# Tuning a minibinder against a toxin-antitoxin repressor

The target is a cytotoxic translational repressor of a toxin-antitoxin stability system from a Verrucomicrobiota bacterium, possibly one domain of it: MLQIIFSPVSAKELAAMPRAVQLELLDGFQVLPSDFEKADEKYGVLTRGGKTIYRYRVKDYRIYFEKRDDIINVLCVLNKNTFKDFLYRSKWPMSEDQLLQENPKFWQLLENR

The starting design is a 65-residue minibinder: EIIDDIKIEGDTVTVKLDDKPPKVVDEIDRTGNRIAFRVVDEDGNTYLLFIKRSDGNIIRVFYFQ

Folding the sequences together gives this model.
């Protein structure tokens, strides 16, 4: 049994979304314990300073979380509109995961969650 | 903060958090394979839980602190 925990901050952010979006995210976040036995393309991996987080895509949303044993701590949920608010105006062709991985403000946001 | 056990017996749901005694919880909603509960701990903190089941087994529990 996986336990998926939303911190008070992440829970408030999710609760502020339309109910249909909340249910879509909970139904679409279909993680299994076996998914982390080896690299799996449905999970992005972002690493900075020895910290590793995972990204799971549900339509236009991205769920960022850390995992230890059967516990998943959801750190934040972004959509393409919220992601644009974090936009690095990078002149390099970089993926979404690379843009966030290299953005110190993103990692600072996650430290207090 | 960690769910140790969940028992569903008819209309009664009992949740055990950490090393605390099991407690009966209030069902808020039941739709398809998801069941929603509100849990109030000894300190008065409220947790919202969503249980996802498959083939009668609990596979994922979402909880909101």
């Amino acid at each position: 049994m996986l336990q998926i925990i939303f911190s008070p901050v992440s829970a408030k952010e999710l609760a502020a979304m339309p109910r249909a979006v909340q249910l879509e995210l909970l139904d679409g976040f279909q993680v299994l314990p076996s998914d982390f036995e080896k690299a799996d393309e449905k999970y992005g991996v972002l690493t900075r300073g020895g910290k590793t987080i995972y990204r799971y895509r549900v339509k236009d949303y991205r769920i960022y979380f850390e995992k230890r044993d059967d516990i998943i701590n959801v750190l934040c949920v972004l959509n393409k509109n919220t992601f644009k608010d974090f936009l690095y105006r990078s002149k390099w062709p970089m993926s979404e995961d690379q843009l966030l991985q290299e953005n110190p403000k993103f990692w600072q946001l996650l430290e207090n969650r | 903060e960690i769910i140790d056990d969940i028992k569903i017996e008819g209309d009664t749901v009992t949740v055990k958090l950490d090393d605390k005694p099991p407690k009966v919880v209030d069902e808020i909603d039941r739709t398809g394979n998801r069941i929603a509960f509100r849990v109030v701990d000894e300190d008065g903190n409220t947790y919202l839980l969503f249980i996802k089941r498959s083939d009668g087994n609990i596979i994922r529990v979402f909880y909101f602190q």

The binder's last strand pairs with the target's N-terminal stretch, L2 to F6. Beside this lies a greasy target patch that includes A11, L14, L26 and F29, with acidic D27 at its edge. All structures here are computer models, and the effects on binding are predicted from them, not measured. Each candidate is compared with the parent, the best design so far.

## The paired strand

Q: What does V61I, midway along the binder's last strand, do?

A: It is predicted to weaken binding. V61 touches target M1 and forms backbone hydrogen bonds with target L2 and I4. Isoleucine adds just one carbon, yet the candidate has no reliable placement, suggesting that room is tight.

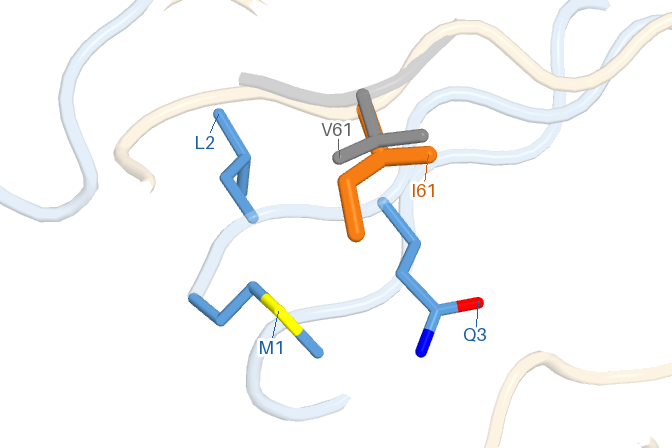
V61I near target M1, L2 and Q3, with the old side chain gray, the new one orange and target residues blue. Each close-up shows one of several predicted models, with close polar atoms joined by dashes; a bond that most other predictions lack is treated as absent in the text.

Q: What about Y63L, farther along that strand?

A: This swap is expected to help, and the candidate becomes the parent. Like tyrosine, leucine rests against target I5 and keeps the backbone bonds to target I4 and F6. The unchanged contacts don't explain the gain, though a smaller aliphatic group may fit more easily.

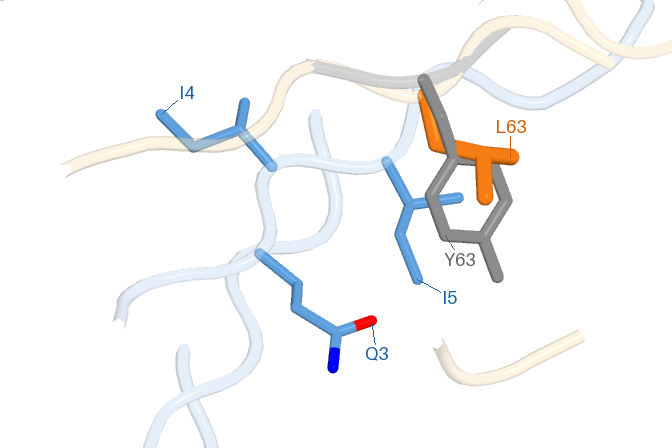
Y63L near target Q3, I4 and I5.

Q: How do R60H and F62L fare together?

A: They are predicted to diminish binding sharply. In the parent, R60 lies along target L2, I4, Q30 and V31 and hydrogen-bonds to the backbone of F29 and V31, while F62 meets target I4, L26 and F29. With both shortened, no convincing complex emerges, and either swap could be responsible.

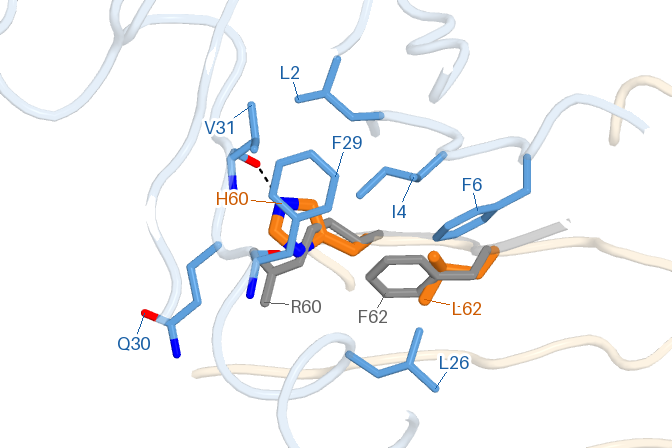
R60H and F62L among target L2, I4, F6, L26, F29, Q30 and V31.

Q: What happens with L63I?

A: Binding is predicted to strengthen, so isoleucine is carried forward. It keeps the backbone bonds and the contact with target I5, and also reaches target Q3. Its branch near the backbone favors strand geometry, which may contribute. The binder's N-terminus shifts too: I2 moves from target I71 to I5, E1 meets target I71, and I6 meets target M1.

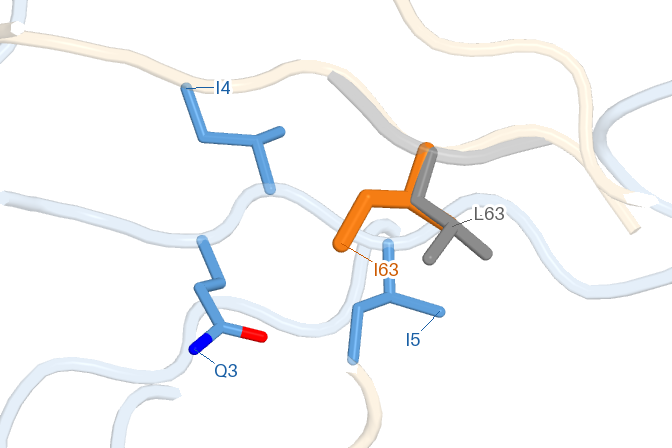
L63I near target Q3, I4 and I5.

## The strand's end and its neighbor

Q: What follows from pairing K52A, on the neighboring strand, with F64Q?

A: The pair is expected to hurt badly. K52 forms a salt bridge with target D27, and F64 nestles among target F6, A11, L14 and L26. The candidate removes that charge, offers the greasy patch a polar amide, and cannot be placed with confidence. The two effects can't be separated here.

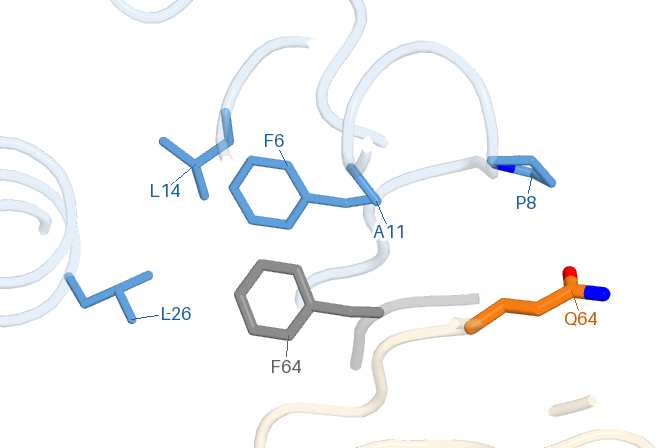
F64Q near target F6, P8, A11, L14 and L26, with the variant laid onto the parent's pose.

Q: And S54R with Q65L, at the binder's C-terminus?

A: Together they are predicted to boost binding, and both enter the parent. Position 54 makes no lasting target contact before or after. Q65 touches target P8 and bonds to the backbone of target F6; leucine keeps both and adds target I5 and S7. That wider nonpolar coverage is a plausible cause, but neither swap is tested alone.

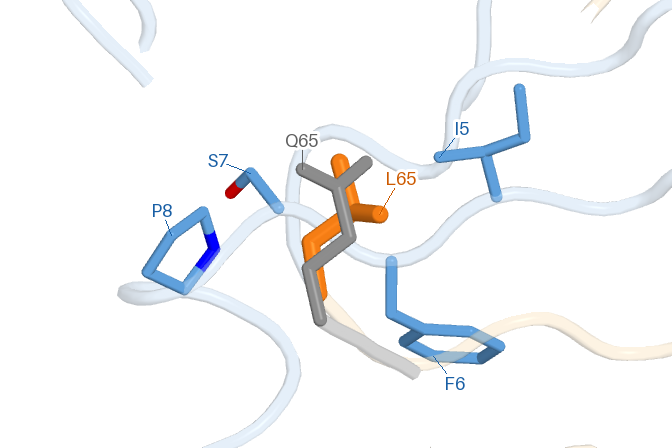
Q65L near target I5, F6, S7 and P8.

## The strand's middle and the sheet behind it

Q: What does V61L do?

A: A large drop in binding is predicted. Leucine keeps valine's backbone bonds and its contact with target M1, and reaches target Q3. However, binder I3 and I6 lose target M1, and R60 loses target L2. The longer side chain seems to disturb the packing around it.

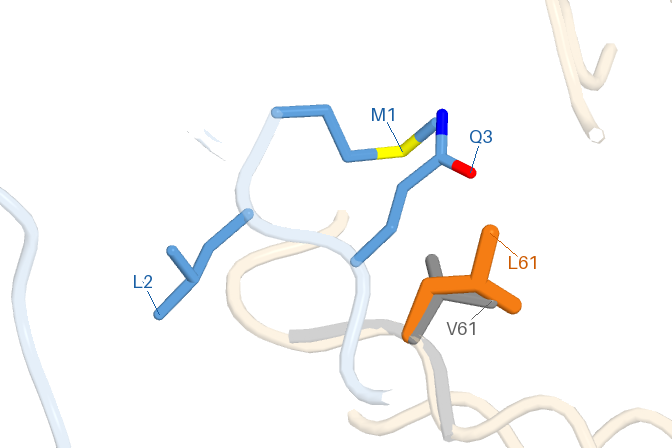
V61L near target M1, L2 and Q3.

Q: How does A36V, two strands from the pairing edge, fare?

A: It is predicted to weaken binding greatly. Neither residue has a steady contact with the target, so the interface offers no explanation. Valine might crowd the binder's own fold.

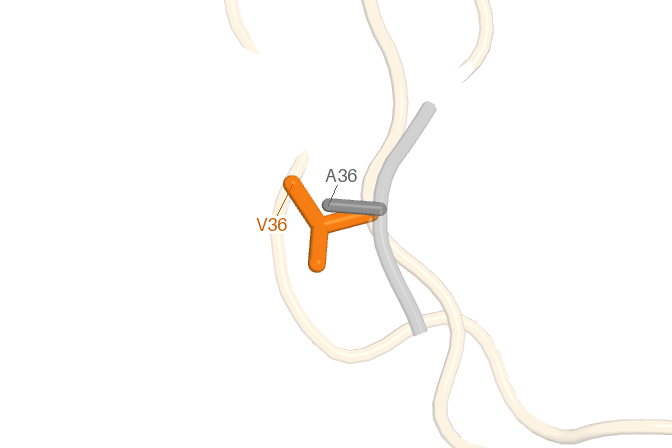
A36V, with no target residue close enough to be drawn.

## The binder's N-terminus and the target's helical patch

Q: What comes of I2M, in the binder's opening loop?

A: This swap is expected to hurt considerably. I2 lies against target I5 and makes a backbone hydrogen bond to target Q3. Methionine gives up both and touches target I71 instead, while R60 loses its packing against target V31. A flexible, unbranched chain may hold this loop less well.

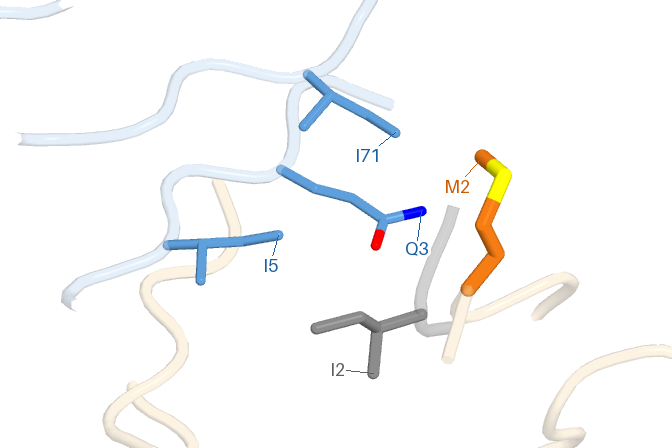
I2M near target Q3, I5 and I71.

Q: What about F64L on its own?

A: Binding is predicted to diminish. Leucine still meets target F6, A11 and L14 but no longer reaches L26, and binder I3 loses target M1. The patch appears to need the span of the ring as well as its greasiness.

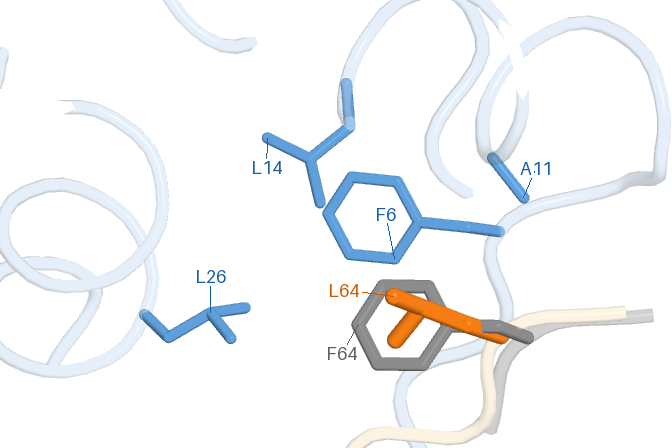
F64L among target F6, A11, L14 and L26.

Q: How does R34K, in the binder's sheet, turn out?

A: It is predicted to weaken binding substantially. Lysine retains the salt bridge with target D27, so charge alone is not enough. Elsewhere, binder I2 leaves target Q3 and I5 for I71, and binder I3 loses target M1. The contacts don't show why those changes follow.

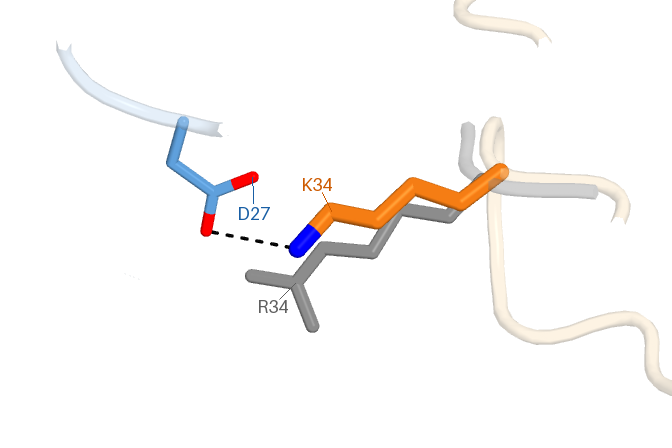
R34K beside target D27.

Q: What happens when P22V, in a binder loop, accompanies I63L?

A: The combination is expected to hurt a great deal. Position 22 has no stable target contact either way. Leucine at 63 keeps the backbone bonds but loses isoleucine's packing against target Q3 and I5, and the binder's N-terminus rearranges. This agrees with the earlier preference for isoleucine, though losing the proline may also matter.

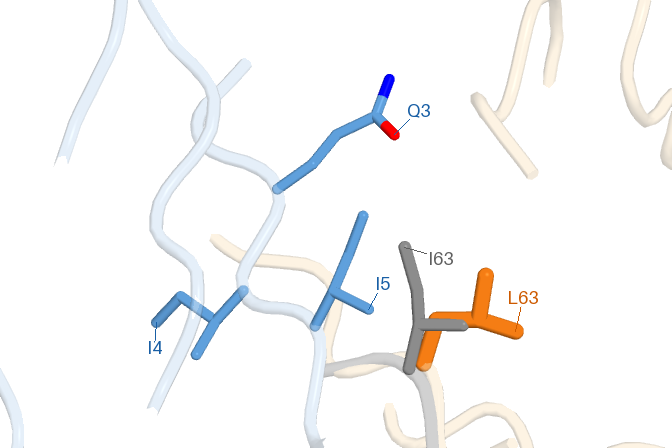
I63L near target Q3, I4 and I5.

Q: And I2R?

A: Binding is predicted to diminish markedly. Arginine gains a salt bridge with target D70 but abandons target Q3 and I5, and binder I3 loses target M1. As with methionine, a contact elsewhere apparently fails to replace isoleucine's hold on the target strand.

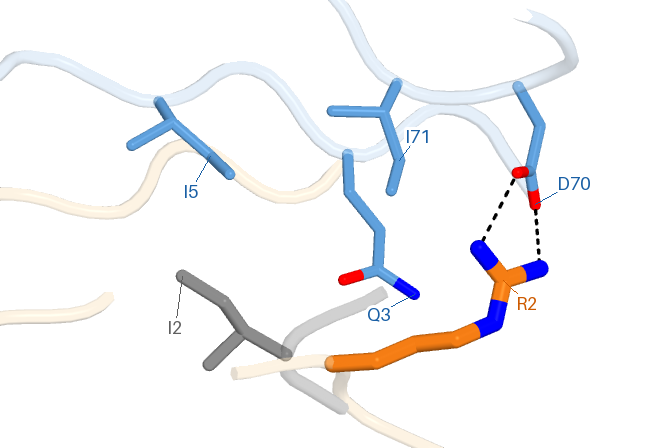
I2R near target Q3, I5, D70 and I71.

## The first half of the paired strand

Q: What does R60L do?

A: It is predicted to weaken binding severely, and the model finds no dependable docking. Leucine cannot supply arginine's hydrogen bonds to the backbone of target F29 and V31. This position probably needs both a long stem and a polar tip, which would also fit the earlier histidine candidate.

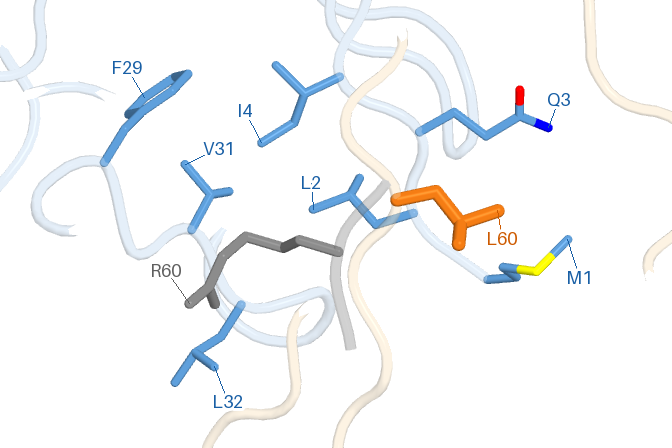
R60L near target M1, L2, Q3, I4, F29, V31 and L32.

Q: What about V61E?

A: Glutamate is expected to hurt heavily, and the binding mode becomes uncertain. It puts a charge where valine meets nonpolar target M1. All three replacements tried here are larger than valine, so size may be the shared problem.

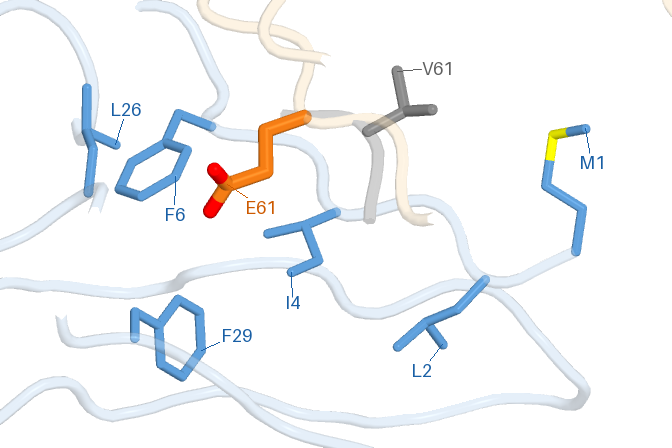
V61E near target M1, L2, I4, F6, L26 and F29.

Q: How does I58M, early in the same strand, fare?

A: A steep loss of binding is predicted. I58 sits against target M1, whereas the methionine candidate settles into no trustworthy pose. Both residues are hydrophobic, so isoleucine's compact, branched shape may be what counts.

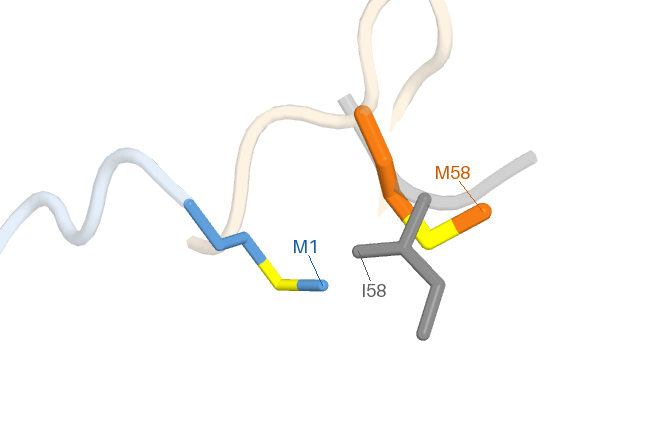
I58M beside target M1.

## The whole interface

The best design carries S54R, Y63I and Q65L, and is predicted to bind far more strongly than the start, with a confidently modelled interface: EIIDDIKIEGDTVTVKLDDKPPKVVDEIDRTGNRIAFRVVDEDGNTYLLFIKRRDGNIIRVFIFL

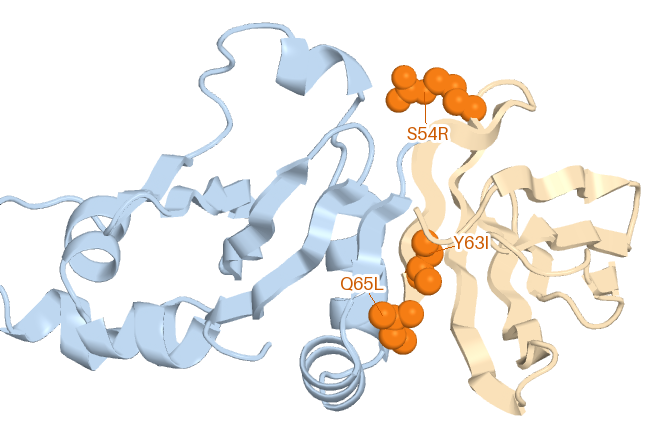
The final complex, target pale blue and binder pale orange, with side chains that differ from the start as orange spheres.

The predictions favor a binder strand whose backbone pairs with target L2, I4 and F6 through positions 61, 63 and 65. Branched hydrophobic side chains suit this edge: isoleucine at 58 and small valine at 61 against target M1, and isoleucine at 63 and 2 along target Q3 and I5. Leucine at 65 covers target I5, S7 and P8, although its predicted benefit comes only alongside S54R.

On the strand's other face, the models favor phenylalanine at 64, spanning target F6, A11, L14 and L26, and arginine at 60, reaching the backbone of target F29 and V31. Binder F50 and F62 also cover the greasy patch, though neither is tested alone. R34 and K52 pair with target D27, with arginine preferred over lysine at 34.

The predictions argue against enlarging binder positions 36 or 61, shortening 60 or 64, and putting long, flexible side chains at 2 or 58. Even a conservative swap, or one that adds a salt bridge, can be predicted to weaken binding when the surrounding contacts slip.